The target is procollagen C-endopeptidase enhancer 2 from ray-finned fish (Actinopteri).

Target sequence: MMFSVSLCLRPVFLCGGEHVAESGFIASEGFPSHYKPNSKCTWYITVPEGNVVMLSFRIFDLEADPQCRYDFLEVYNGHAHTSQRLGRFCGTFRPGALISTSNKMMVEMVSDSETTGRGFIVAFSAGKPHVDGTARKP

Starting nanobody, numbered sequentially along its chain: EVKLVESGGGLVQPGGSLRLSCAASGSIDLFLLMGWYRQTPGKQRDLVADIYSDGSPKYGDSVKGRFTISRDNTKNTVYLQMNSLKPEDTAVYYCYGISGDFDDYWGQGTQVTVSS

Structure prediction before any mutation:
């Protein structure tokens, strides 16, 4: 019985980076292996102009804390830490869908706990702002 | 076409037990993760339990000690043994899976009702 062979053929995820595409995945370094303690990784997402970035989490498992003080994932509405923060997350329940207002989004993961979880994997894609974003109601 | 098919839901009295099953069908490789979410009306789906292909389980806080998740990789099937059921466990239970290519799949849901 060959239970784990297929996992050896999966892409290797690195700590942070730039992701310029219509869609794709970002994941904690080494996913699905446990993430490393004492690390900080930043992913910059850019989708084609005229669209917004949509995130859909597949797996989310960071060490829990009531205030997410130690291990956390933060998502920003743009590529700068001065952009609006869309959320700060930890624990084992995956965040709901996150949507930017422009074609740029930043994801940052910090680990500061000796106990680590499985990490995360999230799909990003380009979405149309007309449906939910800046569309004006009469 | 890959499909997740749930079974085992139903009506049970408080303190009772149910066993849910979910089988993946179609031409697929082994799922990286299989598990269960539940949803009550007006709320988002909440994780109940999931289990990775290596057998490592994870449980939501409200079900720890009462529910047990397991899987049979030869059948690409996940099971949820639910013991000591409470009215608060009443929900639609959805099977959930992530393929080795990181695509997600959802079952149609099965109703679990815990009521006198």
């Amino acid at each position: 019985m060959m239970f784990s062979v297929s996992l050896c053929l999966r892409p290797v995820f690195l700590c942070g980076g730039e992701h310029v595409a219509e869609s794709g995945f970002i994941a904690s370094e080494g996913f699905p292996s446990h993430y490393k303690p004492n690390s900080k990784c930043t992913w910059y997402i850019t989708v084609p102009e005229g669209n917004v970035v949509m995130l859909s989490f597949r797996i989310f498992d960071l060490e829990a804390d009531p205030q997410c003080r130690y291990d956390f994932l933060e998502v920003y509405n743009g590529h700068a830490h001065t952009s609006q923060r869309l959320g700060r997350f930890c624990g084992t329940f995956r965040p709901g869908a996150l949507i930017s207002t422009s074609n740029k989004m930043m994801v940052e993961m910090v680990s500061d706990s000796e106990t680590t979880g499985r990490g995360f994997i999230v799909a990003f894609s380009a979405g149309k702002p007309h449906v939910d974003g800046t569309a004006r109601k009469p | 076409e890959v499909k997740l098919v749930e079974s085992g839901g139903g009506l049970v009295q408080p303190g009772g037990s149910l066993r849910l099953s979910c089988a993946a069908s179609g031409s697929i490789d082994l799922f990286l993760l299989m598990g269960w979410y539940r949803q009550t009306p007006g709320k988002q789906r909440d994780l109940v339990a999931d289990i990775y292909s290596d057998g490592s389980p994870k449980y939501g806080d409200s079900v720890k000690g009462r529910f047990t998740i397991s899987r049979d990789n030869t059948k690409n099937t996940v099971y949820l043994q639910m013991n000591s059921l409470k009215p608060e466990d009443t929900a639609v239970y959805y099977c959930y899976g992530i393929s080795g290519d990181f695509d997600d799949y959802w079952g149609q849901g099965t109703q679990v009702t815990v009521s006198s």

All structures and binding outcomes here are computed predictions, not measurements.

## Candidate 1

The binder mutations are Pro57 to Thr in CDR2, and Ile98 to Leu, Asp101 to Ser and Phe102 to Tyr in CDR3. Pro57 and Asp101 contribute little contact, Ile98 rests on target Arg58 and Ile59, and Phe102 meets a hydrophobic patch including target Phe13, Phe25 and Ile121. Does the modelled complex tighten or loosen?

Result: It tightens, and this becomes the template, the best design so far and the basis for further mutations. Leu98 also reaches target Phe31, while Tyr102 stays on the patch. Better packing may help, but no single mutation can be credited.

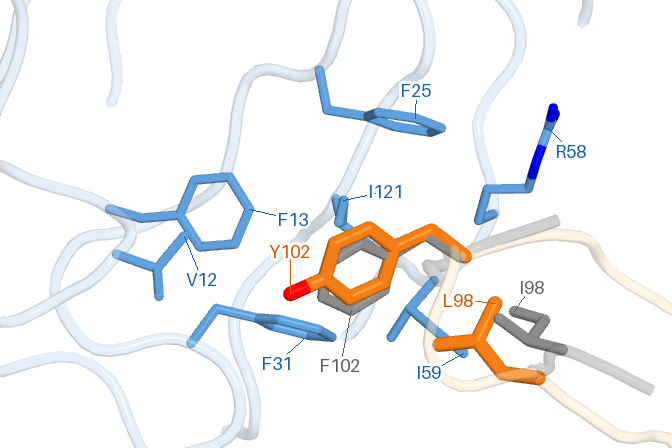
Phe102 to Tyr and Ile98 to Leu near target Phe13, Phe25 and Phe31, with old side chains gray, new ones orange and target residues blue. The close-ups each come from a single predicted structure, whose polar contacts are dashed; a bond that most other predictions lack is treated as absent in the text.

## Candidate 2

Leu98 lies against target Phe31, Arg58 and Ile59, and Asp104 forms a salt bridge with target Arg94. Is a variant with Leu98 to Glu and Asp104 to Trp a stronger binder?

Result: No, it is predicted to be far weaker. The nanobody docks differently, with Glu98 pairing with target Arg58 and Trp104 against target Met54. Charge probably suits Leu98's hydrophobic site poorly.

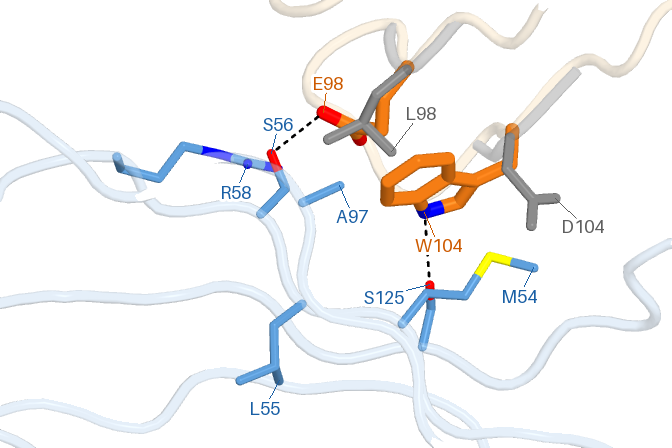
Asp104 to Trp and Leu98 to Glu, overlaid near target Met54, Ser56 and Arg58.

## Candidate 3

In CDR3, Tyr96 hydrogen-bonds to the backbone of target Arg58, and Tyr102 covers the hydrophobic patch. What would you expect from Tyr96 to Trp and Tyr102 to Trp?

Result: Expect much weaker binding. No reliable complex emerges, perhaps because the larger rings fit poorly.

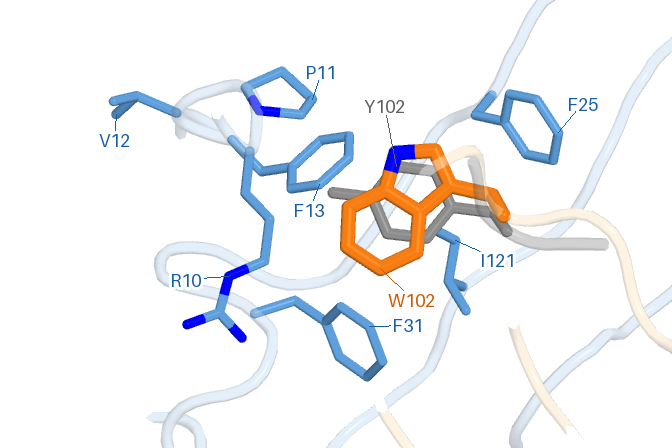
Tyr102 to Trp near target Phe13, Phe25 and Ile121.

## Candidate 4

Tyr96 also touches target Ile59, while Asp104 contacts target Arg58 and Arg94. Do Tyr96 to Asn and Asp104 to Pro tighten or loosen the modelled complex?

Result: They loosen it. The binder shifts, Asn96 bonds to target Arg118, and binder Asp103 pairs with target Arg58. These gains apparently cannot offset lost contacts, including Tyr96's backbone bond.

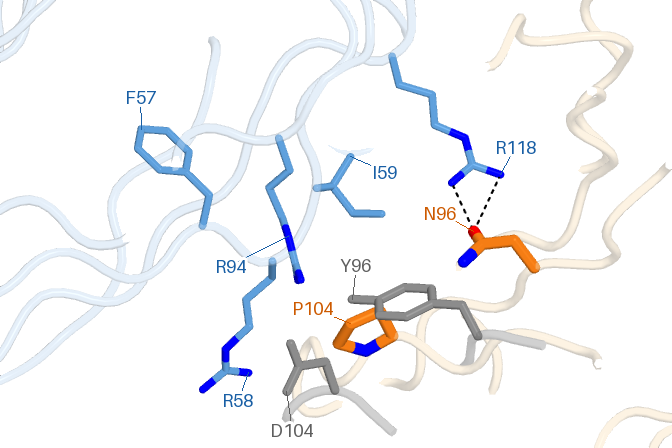
Asp104 to Pro and Tyr96 to Asn near target Arg58, Arg94 and Arg118.

## Candidate 5

In CDR2, Ser56 hydrogen-bonds to target Arg118 and Thr57 grazes it. Tyr96 and Tyr102 both bond to target Arg58's backbone. Do Ser56 to Phe, Thr57 to His, Tyr96 to Phe and Tyr102 to Glu make a stronger binder?

Result: No, the prediction is far weaker, with uncertain docking. Phenylalanine lacks the hydroxyls of Ser56 and Tyr96, and glutamate likely suits the hydrophobic patch badly.

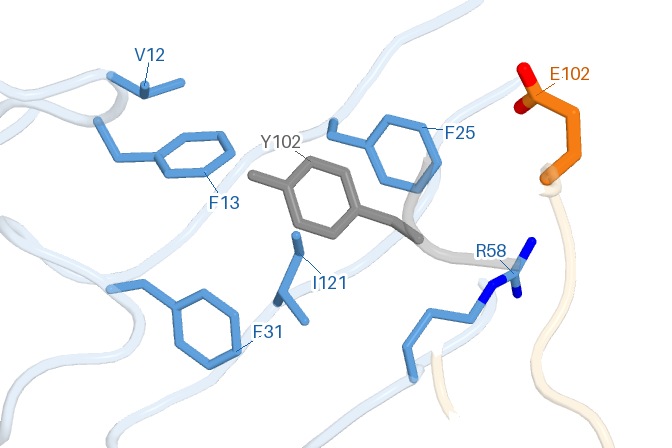
Tyr102 to Glu, overlaid near target Phe13, Phe25 and Ile121.

## Candidate 6

CDR2's Tyr52 rests on target Pro32 and Arg118, Ser56 and Thr57 adjoin that arginine, and Tyr102 covers the patch. What would you expect from Tyr52 to Lys, Ser56 to Gly, Thr57 to Lys and Tyr102 to Ser?

Result: Expect much weaker binding, with no dependable pose. The lysines may repel target Arg118, and serine offers the patch little surface.

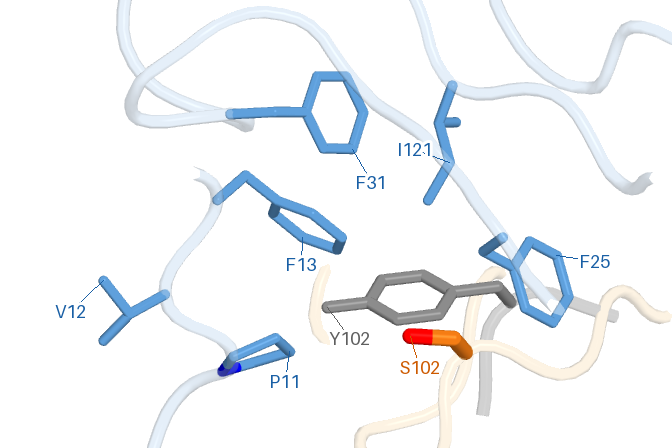
Tyr102 to Ser near target Phe13, Phe25 and Phe31.

## Candidate 7

Tyr52 and Thr57 border target Arg118, while Leu98 and Tyr102 meet the target's phenylalanines. Do Tyr52 to Arg, Thr57 to Tyr, Leu98 to Met and Tyr102 to Ala tighten or loosen the modelled complex?

Result: They loosen it greatly, leaving no convincing placement. Added positive charge and the missing ring at 102 are plausible causes.

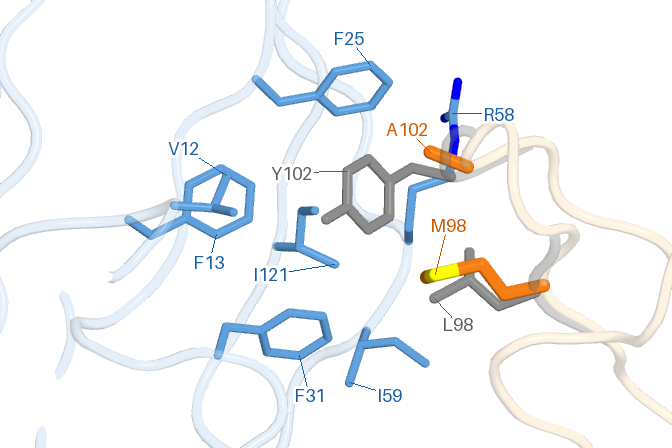
Tyr102 to Ala and Leu98 to Met, overlaid near target Phe25, Phe31 and Ile59.

## Candidate 8

Tyr96 sits on target Ile59, and Tyr102 on target Phe13, Phe25 and Ile121. Is a variant with Tyr96 to Lys and Tyr102 to Leu a stronger binder?

Result: No, it is computed to be far weaker and lacks a trustworthy pose. Lysine may be unwelcome near target arginines, and leucine may not replace a flat ring.

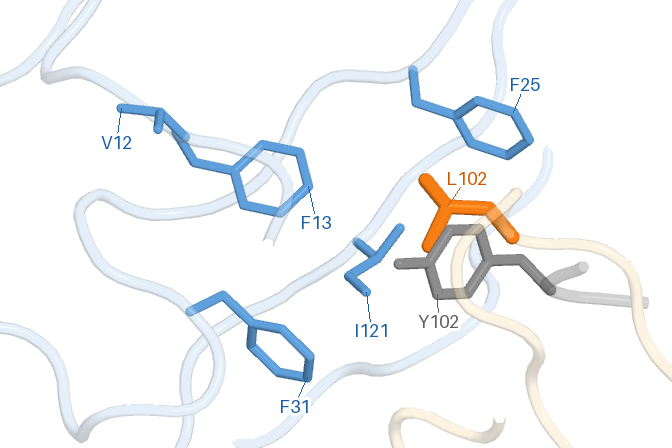
Tyr102 to Leu near target Phe13, Phe25 and Ile121.

## Candidate 9

Tyr52 contacts target Pro32 and Arg118, and Asp104 touches target Arg58 and pairs with target Arg94. What would you expect from Tyr52 to Ile and Asp104 to Gln?

Result: Expect much stronger binding, making this the new template. Ile52 keeps target Pro32, Gln104 keeps target Arg58, and binder framework residue Tyr37 gains packing against target Arg94. The salt bridge seems dispensable, but the contacts do not explain so large a gain.

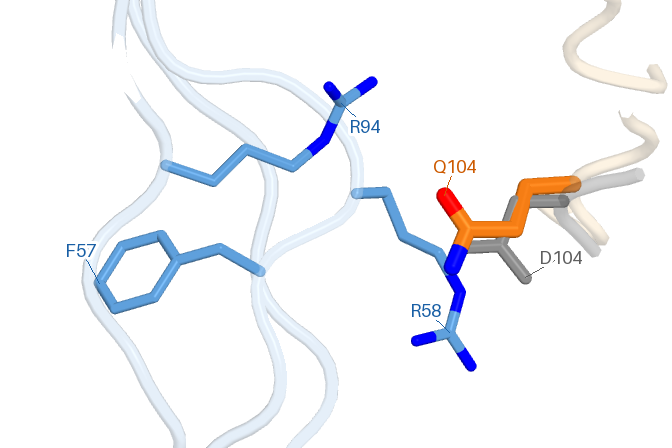
Asp104 to Gln near target Arg58 and Arg94.

## Candidate 10

In CDR1, Leu32 touches target Pro32, and Leu33 touches target Ile59 and Arg118. Do Leu32 to Tyr and Leu33 to Lys tighten or loosen the modelled complex?

Result: They loosen it sharply, and docking becomes uncertain. Lysine probably fits badly between a hydrophobic residue and an arginine.

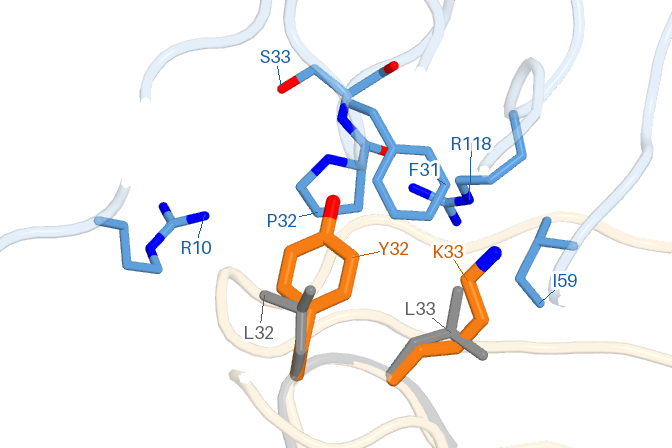
Leu33 to Lys and Leu32 to Tyr, overlaid near target Pro32, Ile59 and Arg118.

## Candidate 11

Leu33 contacts target Ile59 and Arg118, and Tyr96 contacts target Arg58, Ile59 and Arg94. Do Leu33 to Ile and Tyr96 to His make a stronger binder?

Result: No, predicted binding is weaker. Ile33 meets target Phe31, Pro32 and Ile59, but His96 makes only slight contact, and binder Tyr37 loses target Arg94. Histidine may be too short for tyrosine's backbone bond.

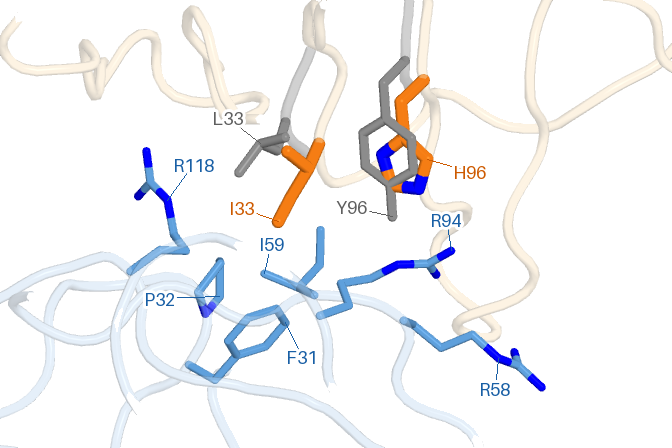
Leu33 to Ile and Tyr96 to His near target Pro32, Arg58 and Ile59.

## Candidate 12

CDR2's Ile51 has no lasting contact, Leu98 touches target Phe31 and Arg58, Ser101 grazes target Phe25, and Tyr102 covers the patch. What would you expect from Ile51 to His, Leu98 to Pro, Ser101 to Pro and Tyr102 to Phe?

Result: Expect far weaker binding, without a reliable complex. Phe102 fits in the starting design, so distortion of CDR3 by the prolines is a likelier cause.

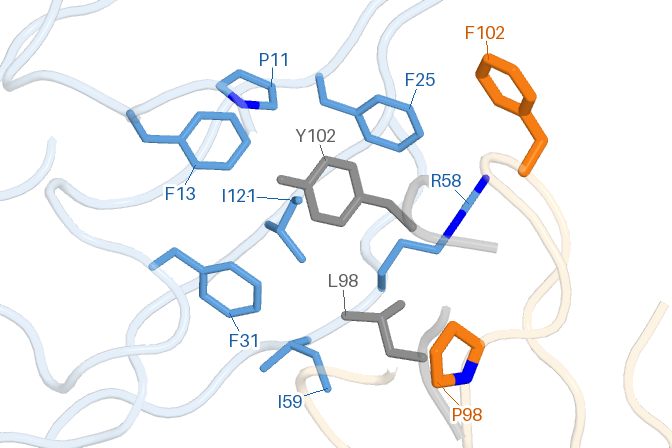
Tyr102 to Phe and Leu98 to Pro, overlaid near target Phe25, Phe31 and Arg58.

## Candidate 13

Leu98 rests on target Phe31, and Tyr102's backbone bonds to target Arg58. Do Leu98 to Phe and Tyr102 to Phe tighten or loosen the modelled complex?

Result: They loosen it considerably. Phe98 extends to target Ile121, but the backbone bond disappears and binder Leu32 and Leu33 lose their packing. Phe102 makes that bond in the starting design, which suggests crowding by Phe98.

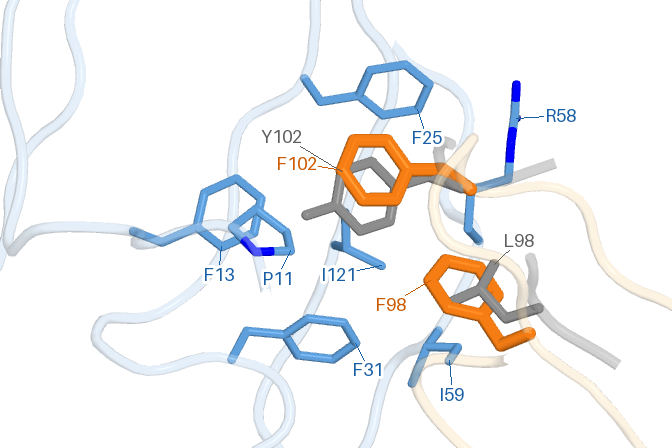
Tyr102 to Phe and Leu98 to Phe near target Phe31, Arg58 and Ile121.

## Candidate 14

Ile52 rests on target Pro32, and Ser56 makes a backbone hydrogen bond with target Arg118. Is a variant with Ile52 to Gly and Ser56 to Lys a stronger binder?

Result: No, it is modelled as weaker. Lys56 keeps the bond, but Gly52 loses target Pro32 and binder Tyr37 loses packing on target Arg94. Reduced packing and charge repulsion may both contribute.

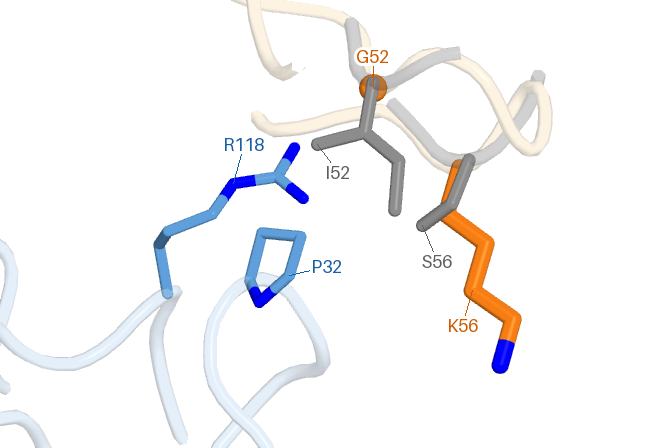
Ile52 to Gly and Ser56 to Lys near target Pro32 and Arg118.

## Candidate 15

Leu32 touches target Pro32, CDR2's Lys58 forms a salt bridge with target Asp61, Tyr96 bonds to target Arg58, and Ser101 grazes target Phe25. What would you expect from Leu32 to Phe, Lys58 to Val, Tyr96 to Leu and Ser101 to Asp?

Result: Expect weaker binding. In a different pose, Phe32 reaches target Phe13, Val58 target Arg58, and Leu96 target Phe25. Losing the polar anchors probably allows the rearrangement.

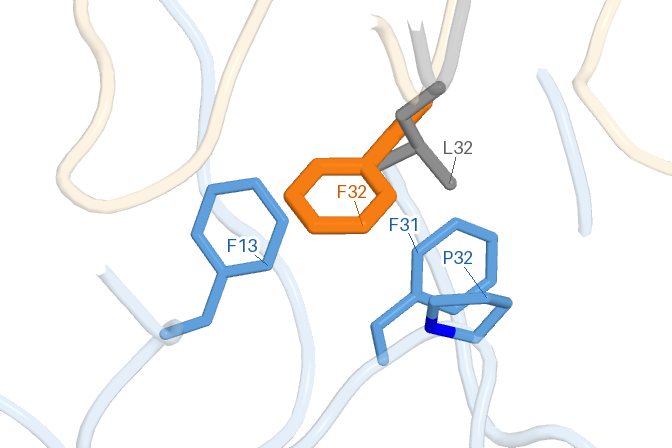
Leu32 to Phe, overlaid near target Phe13, Phe31 and Pro32.

## Candidate 16

Leu33 contacts target Ile59 and Arg118, and Gln104 lies against target Arg58. Do Leu33 to Tyr and Gln104 to Asp tighten or loosen the modelled complex?

Result: They tighten it, giving a new template. Tyr33 keeps target Ile59 and Asp104 keeps target Arg58, while binder Asp50, Ile52 and Ser56 gain contacts with target Arg118. A closer CDR2 fit may explain this, though neither mutation is tested alone.

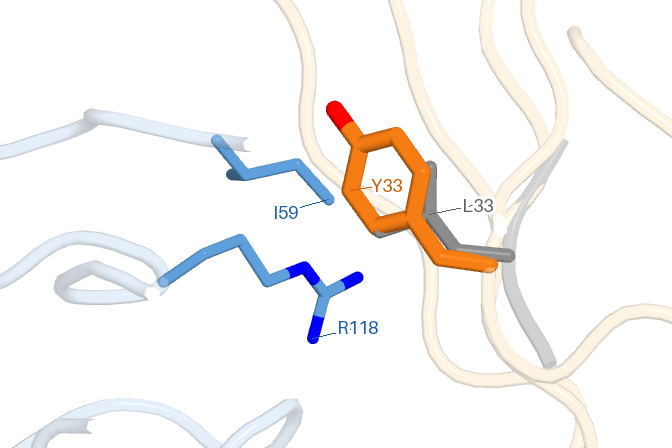
Leu33 to Tyr near target Ile59 and Arg118.

## Candidate 17

Ile51 makes no lasting contact, Leu98 touches target Phe31, Arg58 and Ile59, Ser101 grazes target Phe25, and Asp104 meets target Arg58. Do Ile51 to Thr, Leu98 to Arg, Ser101 to Gly and Asp104 to Leu make a stronger binder?

Result: No, the prediction is far weaker, with no credible pose. Arg98 likely brings unfavorable charge beside target Arg58.

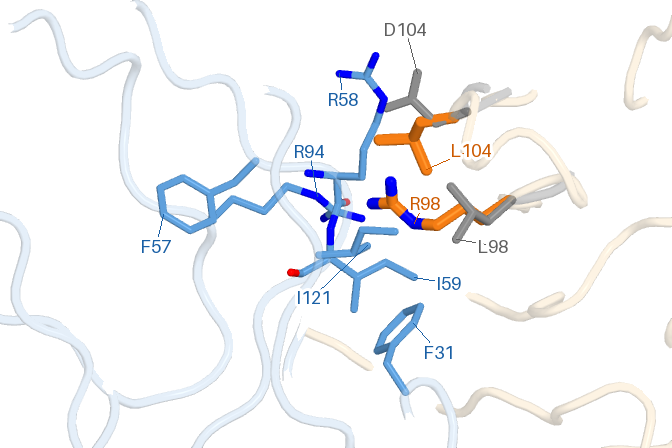
Leu98 to Arg and Asp104 to Leu, overlaid near target Phe31, Arg58 and Arg94.

## What the predictions favor

Candidate 16 is the best design, with a confidently modelled interface and much stronger predicted binding than the start. It carries forward Tyr33, Ile52, Thr57, Leu98, Ser101 and Tyr102.

Final sequence: EVKLVESGGGLVQPGGSLRLSCAASGSIDLFLYMGWYRQTPGKQRDLVADIISDGSTKYGDSVKGRFTISRDNTKNTVYLQMNSLKPEDTAVYYCYGLSGSYDDYWGQGTQVTVSS

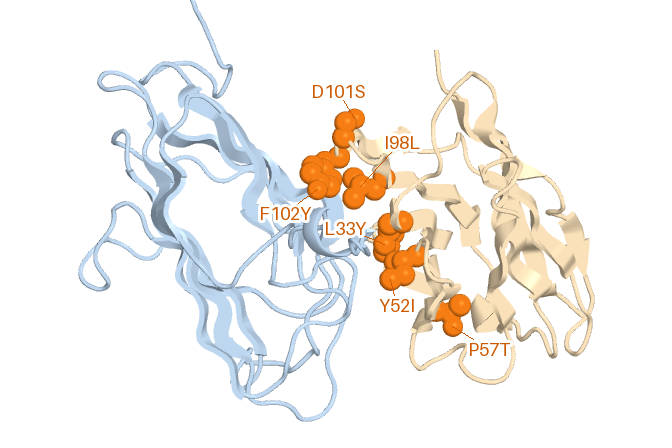
The final complex, with the target pale blue, the binder pale orange and side chains that differ from the start as orange spheres.

In CDR3, the predictions favor Tyr or Phe at 102 on target Phe13, Phe25 and Ile121, a medium aliphatic residue at 98 against target Phe31 and Ile59, and Tyr96 bonding to target Arg58's backbone. Position 104 accepts Asp or Gln.

In the other loops, they favor Leu32 and Ile52 on target Pro32, Tyr33 on target Ile59, Asp50 and Ser56 engaging target Arg118, and Lys58 pairing with target Asp61. Binder framework residues Tyr37 and Trp106 add packing against target Arg94.

They disfavor new positive charge near the target's arginines, replacing Tyr96, prolines in CDR3, bulk or charge at 98, and small, charged or oversized residues at 102. Because the mutations always come in groups, these preferences for individual positions remain inferences.